The target was a DUF6907 domain-containing protein from Streptomyces.

Target sequence: MTARTVSIETSDHGTVEVPEPAWCTGAAHPDGVERDAIAHTGPTINVMADTERGPRRLLELLLWADAFPTPANRHGDAVYVAVQLLDGDYFGYDVTGLDGLAADLLEAAGRVRYMARRLAVENRGGDR

Starting nanobody (VHH), numbered sequentially along the chain: EVQLVESGGGLVQAGGSLRLSCVASGITGSLPLMAWYRQPPGNERDWVATIIPFKINYADSVKGRFTVSRDNAKNTLYLQMNSLEPEDTATYYCWDLQRKIWGQGTLVTVSS

Co-folded model of the target and the binder:
């Protein structure tokens, strides 16, 4: 397997070479970046909901890796997912975290479906 | 199609402040990876700041005076510029690092 490297001109450590995962778009390591700010990001995945006023974003996900993790970085795994919920801040999710999020979304879908069923009953007027 | 439109530029005295905005239109996602650049008259574009998930970085020349932020619900990027100096005179551009799209620019002039 051929893993590629990229040469990045940093503002504070000269030119460095870092491994670049196949999924990296390059957007998080432009020339002139500080070395410890170098990151790899994948394409975004957007989950949208239709509304009467057009599509609205429920969440956005992208693969993420810090090339030179520092003690201030809290994510232990080398690769994780950055998730934005309901136009809020980004949070880092590992596999366990994503499985938990998926379970929460499945539960939420069930609750929405229940309300659709309830609404259908209320609008028929049959049991009133 | 995605378009970026900057606003908020103008004439200001040295020591003053301005807040620039960069509004994205025509997008279905958000602006996770954005930067501010500036082009002084007769010179090349210079990097000012980058905002990406979990990190904000600034050029040494603006650290402590400029602050980047964003409002994801409005797909808007901000640059708060304080303690402006004549050397900050430039056309300011926002840049989408992932979509590789420039805004049209907004002129900031700092008089002494």
């Amino acid at each position: 397997m051929t893993a590629r490297t990229v040469s990045i001109e940093t503002s504070d450590h000269g030119t460095v070479e870092v491994p670049e995962p196949a999924w990296c778009t390059g957007a998080a390591h432009p020339d002139g970046v500080e070395r410890d700010a170098i990151a790899h990001t994948g394409p975004t995945i957007n989950v949208m909901a239709d509304t009467e006023r057009g599509p609205r974003r429920l969440l956005e996900l992208l693969l993420w890796a810090d090339a030179f993790p520092t003690p201030a970085n809290r994510h232990g795994d080398a690769v994780y997912v950055a998730v934005q919920l309901l136009d809020g801040d980004y949070f880092g999710y590992d596999v366990t975290g994503l499985d938990g999020l998926a379970a929460d979304l499945l539960e939420a879908a069930g609750r929405v479906r229940y309300m659709a069923r309830r609404l259908a009953v209320e609008n028929r007027g049959g049991d009133r | 199609e995605v378009q970026l439109v900057e606003s908020g530029g103008g004439l200001v005295q040295a020591g003053g402040s301005l807040r620039l905005s960069c509004v994205a239109s025509g997008i279905t996602g958000s602006l996770p990876l954005m930067a501010w650049y500036r082009q002084p008259p007769g010179n090349e574009r210079d990097w000012v700041a980058t905002i990406i998930p979990f990190k904000i970085n600034y050029a040494d020349s603006v650290k402590g005076r400029f602050t980047v932020s964003r409002d994801n619900a409005k797909n808007t990027l901000y640059l708060q510029m304080n303690s402006l100096e004549p050397e900050d005179t430039a056309t300011y551009y926002c840049w989408d690092l992932q979509r590789k799209i420039w805004g049209q620019g907004t002129l900031v002039t700092v008089s002494s």

All structures and outcomes described here were predicted by a model, and none was measured experimentally.

## Candidate 1: positions 29 and 32

With arginine in place of both Gly29 and Pro32 in CDR1 of the starting nanobody, the first template, predicted binding was far weaker. No reliable complex emerged. The backbone of Gly29 had hydrogen-bonded to target Arg57, and Pro32 had rested against target Tyr90. Two long, positive side chains may have been hard to accommodate near Arg57.

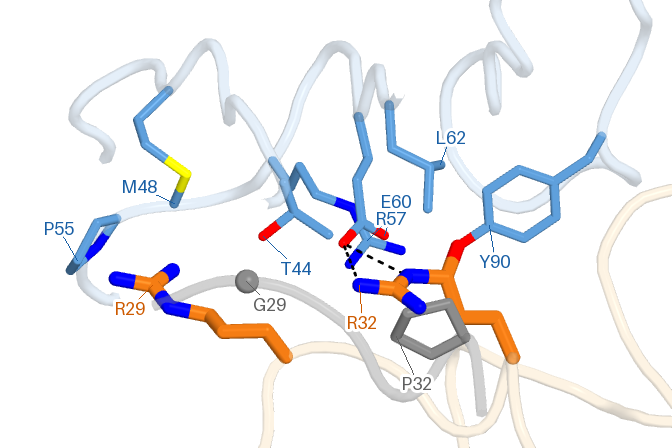
Arginine in place of Gly29 and Pro32 near target Arg57, Glu60 and Tyr90, with old side chains gray, new ones orange and target residues blue. Only one of the repeated predictions is pictured each time, with dashes for its possible hydrogen bonds; the discussion ignores those that don't recur across predictions.

## Candidate 2: positions 29 and 30

Alanine in place of Gly29, with lysine in place of Ser30, was expected to reduce affinity sharply. The binder's placement became uncertain. Ser30 had lain against target Arg57 and hydrogen-bonded to target Glu60 and Tyr90. Although lysine could in principle pair with Glu60, its length and the nearby charge of Arg57 may have counted against it.

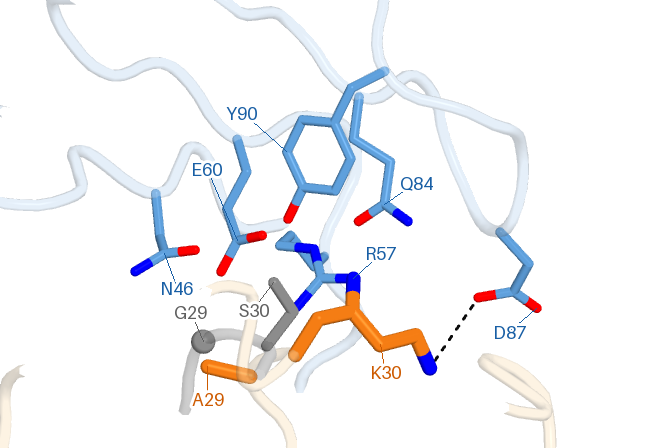
Alanine in place of Gly29 and lysine in place of Ser30, near target Arg57, Glu60 and Tyr90.

## Candidate 3: positions 29 and 30

Tyrosine in place of Gly29 and glycine in place of Ser30 left predicted binding essentially unchanged. Tyr29 traded the backbone bond to target Arg57 for packing against target Asn46 and Met48, while Gly30 gave up the serine's hydrogen bonds. Gains and losses may have cancelled. Position 29 could evidently hold a large ring in this setting, but neither mutation was kept.

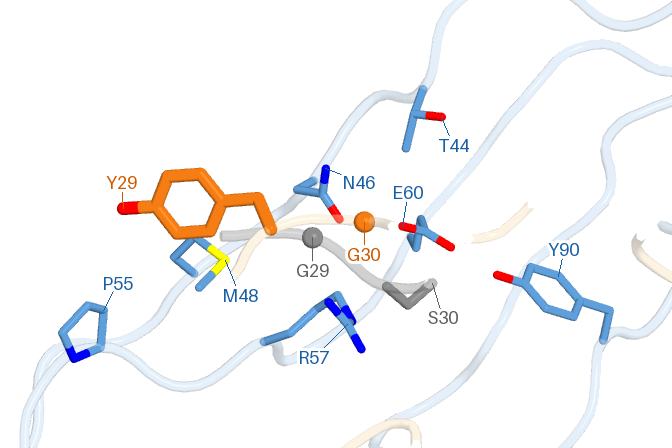
Tyrosine in place of Gly29 and glycine in place of Ser30, near target Asn46, Met48, Arg57 and Glu60.

## Candidate 4: positions 53 and 54

Predicted binding was stronger with alanine in place of Pro53 and isoleucine in place of Phe54, both in CDR2. Ala53 kept the proline's contact with target Tyr90 but not with target Trp64. Ile54 remained against target Trp64, Tyr80, Tyr90 and Phe91, losing Ala82.

In the framework, Tyr37 gained a hydrogen bond to the backbone of target Asp31, and Trp47 met target Val33 and Glu34. Meanwhile, binder Leu33 and Ile52 lost their packing against target Trp64, and Ser30 lost its backbone bond to target Glu60. A slimmer, still hydrophobic loop may have let the framework settle closer, though neither mutation could be credited alone. This candidate became the template.

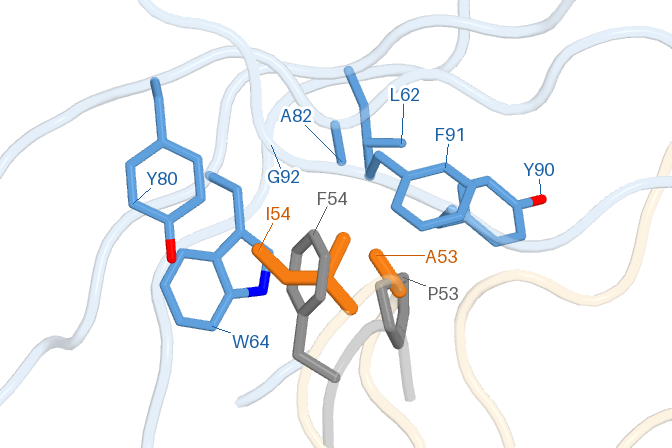
Alanine in place of Pro53 and isoleucine in place of Phe54, near target Trp64, Tyr80, Tyr90 and Phe91.

## Candidate 5: positions 54 and 97

The combination of alanine in place of Ile54 and lysine in place of Leu97 in CDR3 was expected to reduce affinity greatly. No dependable binding mode remained. Ile54 had engaged the target's aromatic cluster, and Leu97 had covered target Ala27 and Pro30. Shrinking one hydrophobic contact and placing a charge at the other probably undermined both.

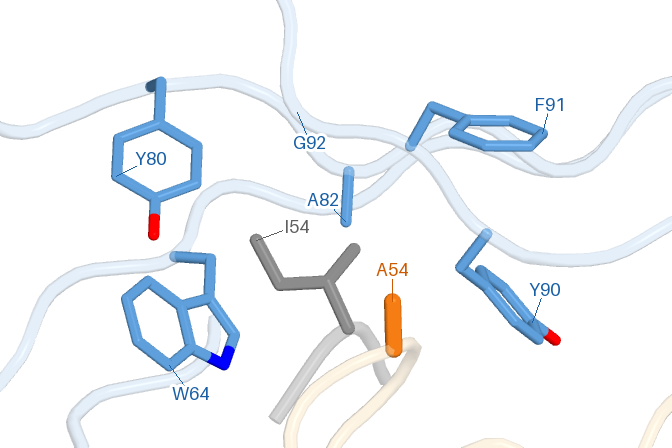
Alanine in place of Ile54, overlaid on the template's pose near target Trp64, Tyr80, Tyr90 and Phe91.

## Candidate 6: positions 50 and 52

Methionine in place of Thr50 and tyrosine in place of Ile52 made predicted binding weaker. Met50 packed against target Pro30 and Val33, which threonine had only grazed. Tyr52 retained contact with target Ala28 and Ala39 and leaned on Trp64, but lacked the template's backbone hydrogen bond to that residue. Binder Tyr37 also lost its bond to target Asp31, and Trp47 its contact with target Gly32. The extra CDR2 bulk may have held the framework away.

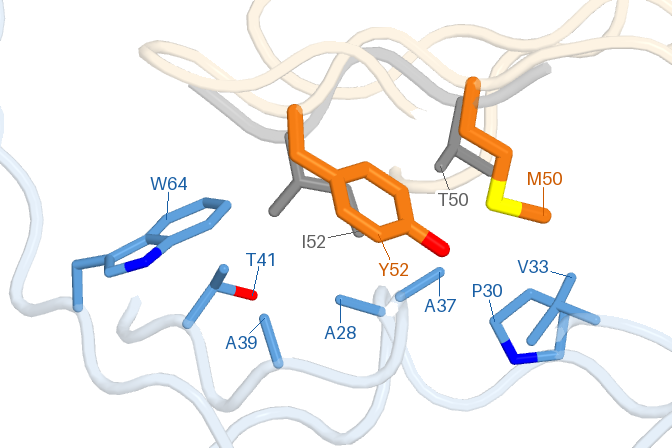
Methionine in place of Thr50 and tyrosine in place of Ile52, near target Ala28, Pro30, Val33 and Trp64.

## Candidate 7: positions 30 and 31

Glycine in place of Ser30, together with isoleucine in place of Leu31, was expected to enhance affinity. Gly30 replaced the serine's side-chain bonds to target Glu60 and Tyr90 with a backbone bond to Glu60. Ile31, like the leucine, scarcely reached Tyr90. Binder Pro32 gained packing on target Glu60, Lys55 a salt bridge to target Asp36, and Asn72 a backbone bond to target Arg57, although Ala53 left target Tyr90.

Glycine may have allowed the loop a closer approach. It had brought no net gain alongside Tyr29 in candidate 3, however, so its benefit might depend on context, or Ile31 might have shaped the loop. Both mutations were carried into the new template.

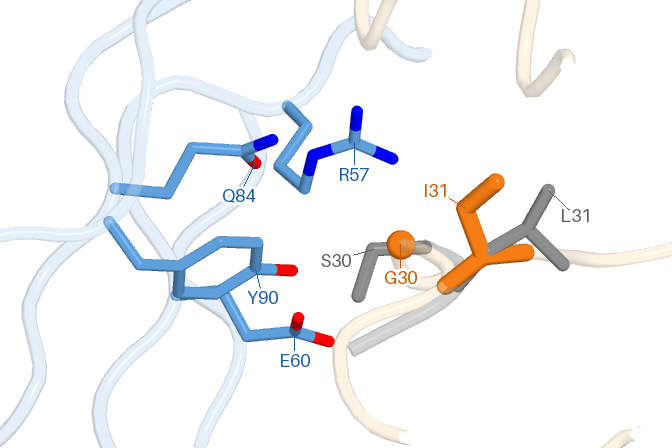
Glycine in place of Ser30 and isoleucine in place of Leu31, near target Arg57, Glu60 and Tyr90.

## Candidate 8: positions 30 and 98

When the template received glutamate in place of Gly30 and tyrosine in place of Gln98, predicted binding became much weaker. The complex could not be modelled with confidence. Glutamate would put a negative charge beside target Glu60, the glycine's backbone partner, while tyrosine might not reproduce the hydrogen bond from Gln98 to target Thr44.

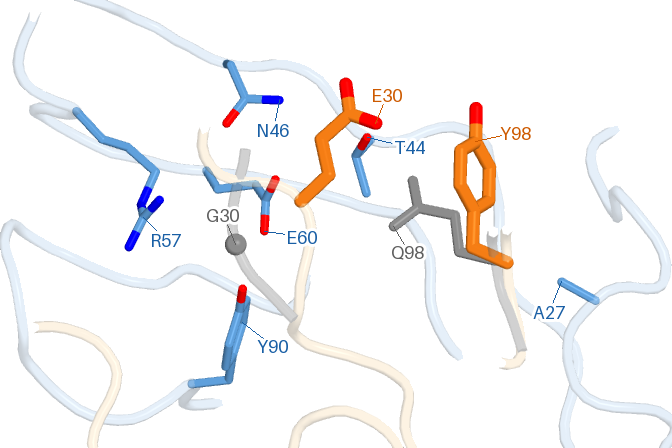
Glutamate in place of Gly30 and tyrosine in place of Gln98, overlaid on the template's pose near target Thr44, Arg57 and Glu60.

## Candidate 9: positions 32 and 55

Alanine in place of Pro32 and asparagine in place of Lys55 were together expected to reduce affinity markedly. Ala32 still touched target Tyr90 but no longer Glu60. Lys55 had formed salt bridges with target Asp36 and Asp66 and a hydrogen bond to the Asp36 backbone. Asn55 kept the packing on target Trp64 but made only a hydrogen bond to Asp66. Losing a positive charge between two aspartates was a plausible cause, as was losing the proline's rigidity.

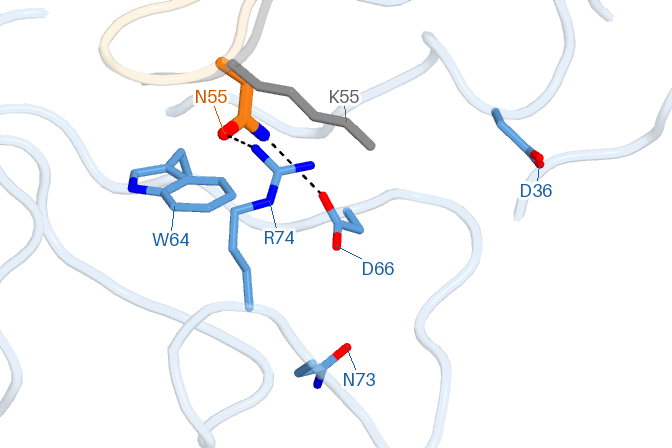
Asparagine in place of Lys55, near target Asp36, Trp64 and Asp66.

## Candidate 10: positions 33 and 58

Far weaker binding was predicted for tyrosine in place of Leu33 in CDR1 with histidine in place of Tyr58 in CDR2. The model found no convincing pose. Leu33 had packed against target Thr41, whereas Tyr58 had merely brushed target Glu34. Crowding at position 33 therefore seemed the likelier explanation, although the mutations were not separated.

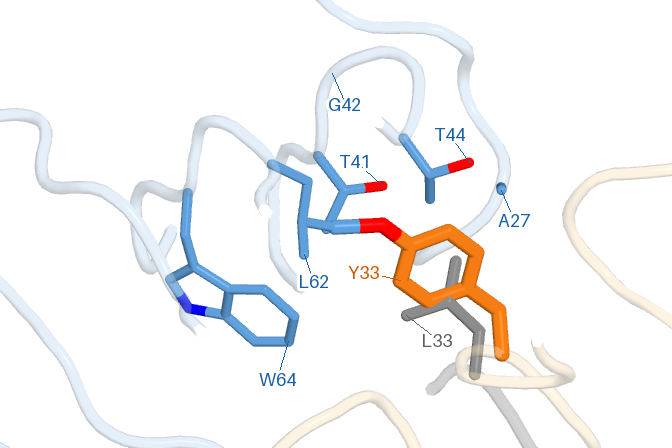
Tyrosine in place of Leu33, near target Ala27, Thr41 and Trp64.

## Candidate 11: positions 30 and 32

With lysine in place of Gly30 and leucine in place of Pro32, predicted binding was again much weaker. No trustworthy interface formed. Both original residues had contacted target Glu60, and the proline had also met Tyr90. Glycine and proline have unusual backbone preferences, so replacing both may have disturbed the loop's shape.

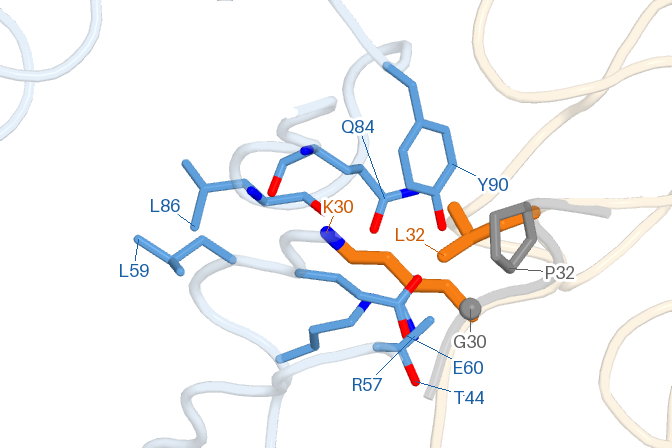
Lysine in place of Gly30 and leucine in place of Pro32, overlaid on the template's pose near target Arg57, Glu60 and Tyr90.

## Candidate 12: positions 29 and 54

A large reduction in affinity was expected from lysine in place of Gly29 and arginine in place of Ile54. Lys29 preserved the backbone bond to target Arg57 and added contact with Asn46. Ile54 had packed against target Trp64, His75, Tyr90, Phe91 and Gly92, whereas Arg54 hydrogen-bonded to His75 and packed only on Tyr90 and Phe91.

Binder Ile52 and Ala53 gained some packing, but the links from Tyr37, Ile52 and Lys55 to target Asp31, Trp64 and Asp36, respectively, were lost. A charged side chain probably suited the aromatic cluster poorly and unsettled CDR2.

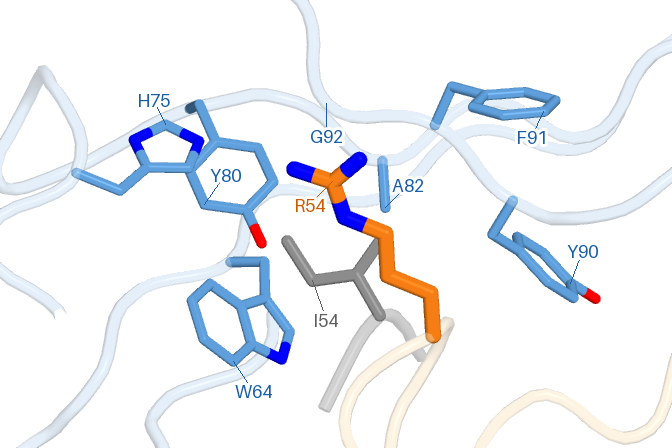
Arginine in place of Ile54, near target Trp64, His75, Tyr90 and Phe91.

## Candidate 13: positions 53 and 59

Tryptophan in place of Ala53 and tyrosine in place of Ala59, both in CDR2, gave much weaker predicted binding. Ala53 had made only faint contacts, while Trp53 spread across target Ala27, Ala28, Thr41, Leu62, Trp64 and Tyr90. Tyr59 found no stable partner. The binder shifted, and although Leu33 and Lys55 made new contacts, Gly30 and Pro32 lost their hold on target Glu60, and Pro32 on Tyr90. The indole apparently gained its packing by displacing CDR1.

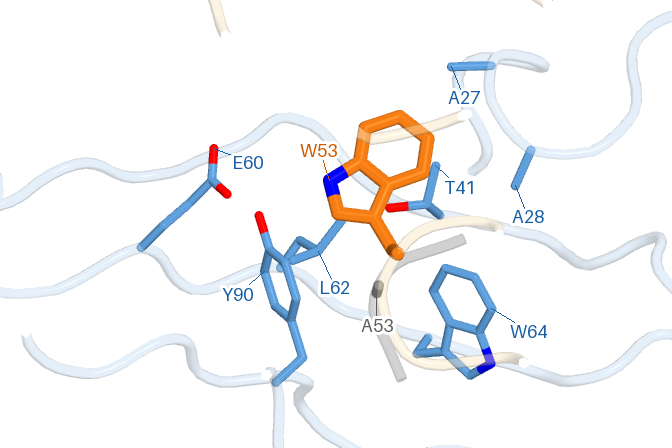
Tryptophan in place of Ala53, near target Ala27, Thr41, Leu62, Trp64 and Tyr90.

## Candidate 14: positions 30 and 31

Leucine in place of Gly30, paired with threonine in place of Ile31, was expected to reduce affinity. Leu30 lost the backbone bond to target Glu60 and only skimmed Arg57, while Thr31 stayed peripheral. Binder Pro32 and Leu33 gained packing, but Gly29, Lys55 and Arg70 lost their respective interactions with target Arg57, Asp36 and Tyr90. The loop seemed to have rearranged at the expense of its polar anchors.

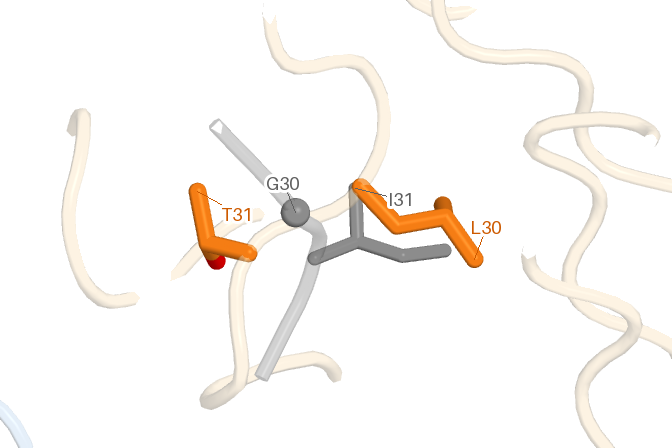
Leucine in place of Gly30 and threonine in place of Ile31, with the template overlaid on the new pose and no target residue near enough to draw.

## Candidate 15: positions 29 and 30

Predicted binding was weaker with phenylalanine in place of Gly29 and serine in place of Gly30. Phe29 kept the backbone bond to target Arg57 without adding packing, and Ser30 bonded to target Glu60 through its side chain. Binder Ala53 regained target Tyr90, but Pro32 left target Glu60 and Lys55 lost its salt bridge to target Asp36. This partial reversal of candidate 7 was consistent with a preference for glycine at position 30, though Phe29 may have contributed.

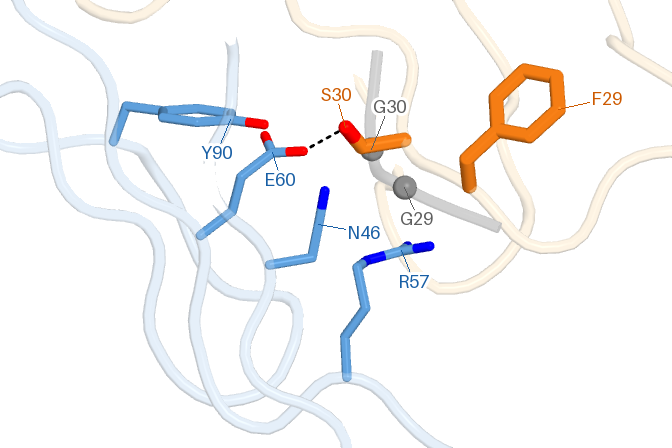
Phenylalanine in place of Gly29 and serine in place of Gly30, near target Asn46, Arg57 and Glu60.

## Candidate 16: positions 29 and 32

Tryptophan in place of Gly29 and isoleucine in place of Pro32 were expected to reduce affinity severely. The binder had no well-defined position on the target. Since aromatic residues at position 29 had previously been compatible with a bound pose, suspicion fell more on the loss of Pro32 and its fit against target Glu60 and Tyr90.

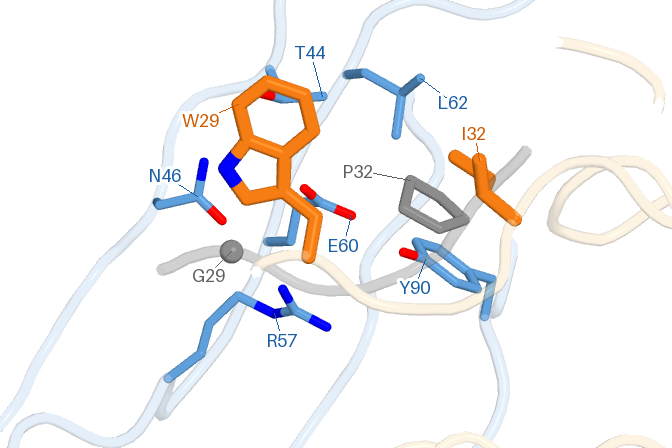
Tryptophan in place of Gly29 and isoleucine in place of Pro32, near target Arg57, Glu60 and Tyr90.

## The final design and the target's preferences

Candidate 7 was the best design overall, carrying Gly30, Ile31, Ala53 and Ile54. Its predicted binding was far stronger than that of the starting nanobody, although the modelled interface was only moderately confident.

Final sequence: EVQLVESGGGLVQAGGSLRLSCVASGITGGIPLMAWYRQPPGNERDWVATIIAIKINYADSVKGRFTVSRDNAKNTLYLQMNSLEPEDTATYYCWDLQRKIWGQGTLVTVSS

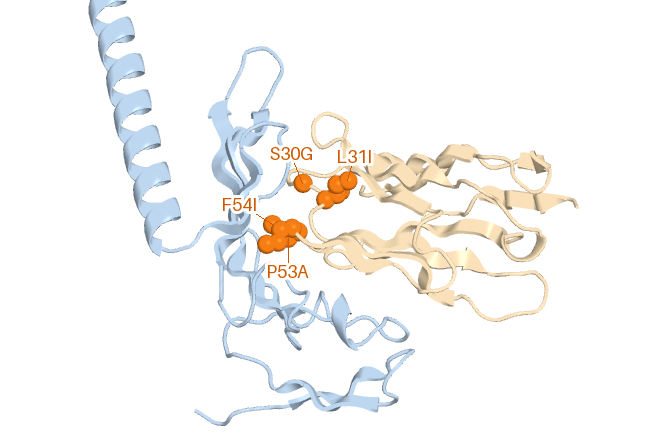
The final complex, with the target pale blue, the binder pale orange and the side chains that differ from the start as orange spheres.

Because mutations came in pairs, preferences at single positions remained inferences. In CDR1, the predictions favored glycines at 29 and 30, offering backbone bonds to target Arg57 and Glu60, then Pro32 against target Glu60 and Tyr90, and Leu33 against target Thr41. In CDR2, they favored Ile52 at target Ala28 and Trp64, a small residue at 53, a medium-sized hydrophobic residue at 54 in the target's aromatic cluster, and a positive Lys55 between target Asp36 and Asp66.

CDR3 supplied nonpolar Leu97 against target Ala27 and Pro30, and polar Gln98 at target Thr44. Framework residues were never varied, but Tyr37, Trp47 and Lys63 engaged the target loop from Asp31 to Glu34, while Arg70, Asn72 and Ala73 lay along the stretch from target Gln84 to Tyr90.

The predictions argued against replacing Pro32, placing long or charged side chains at 30, enlarging 33 or the 50 to 53 segment, truncating 54, charging 54 or 97, and neutralizing 55. Overall, they favored compact loops that preserved backbone hydrogen bonds and salt bridges over larger side chains that simply touched more of the target.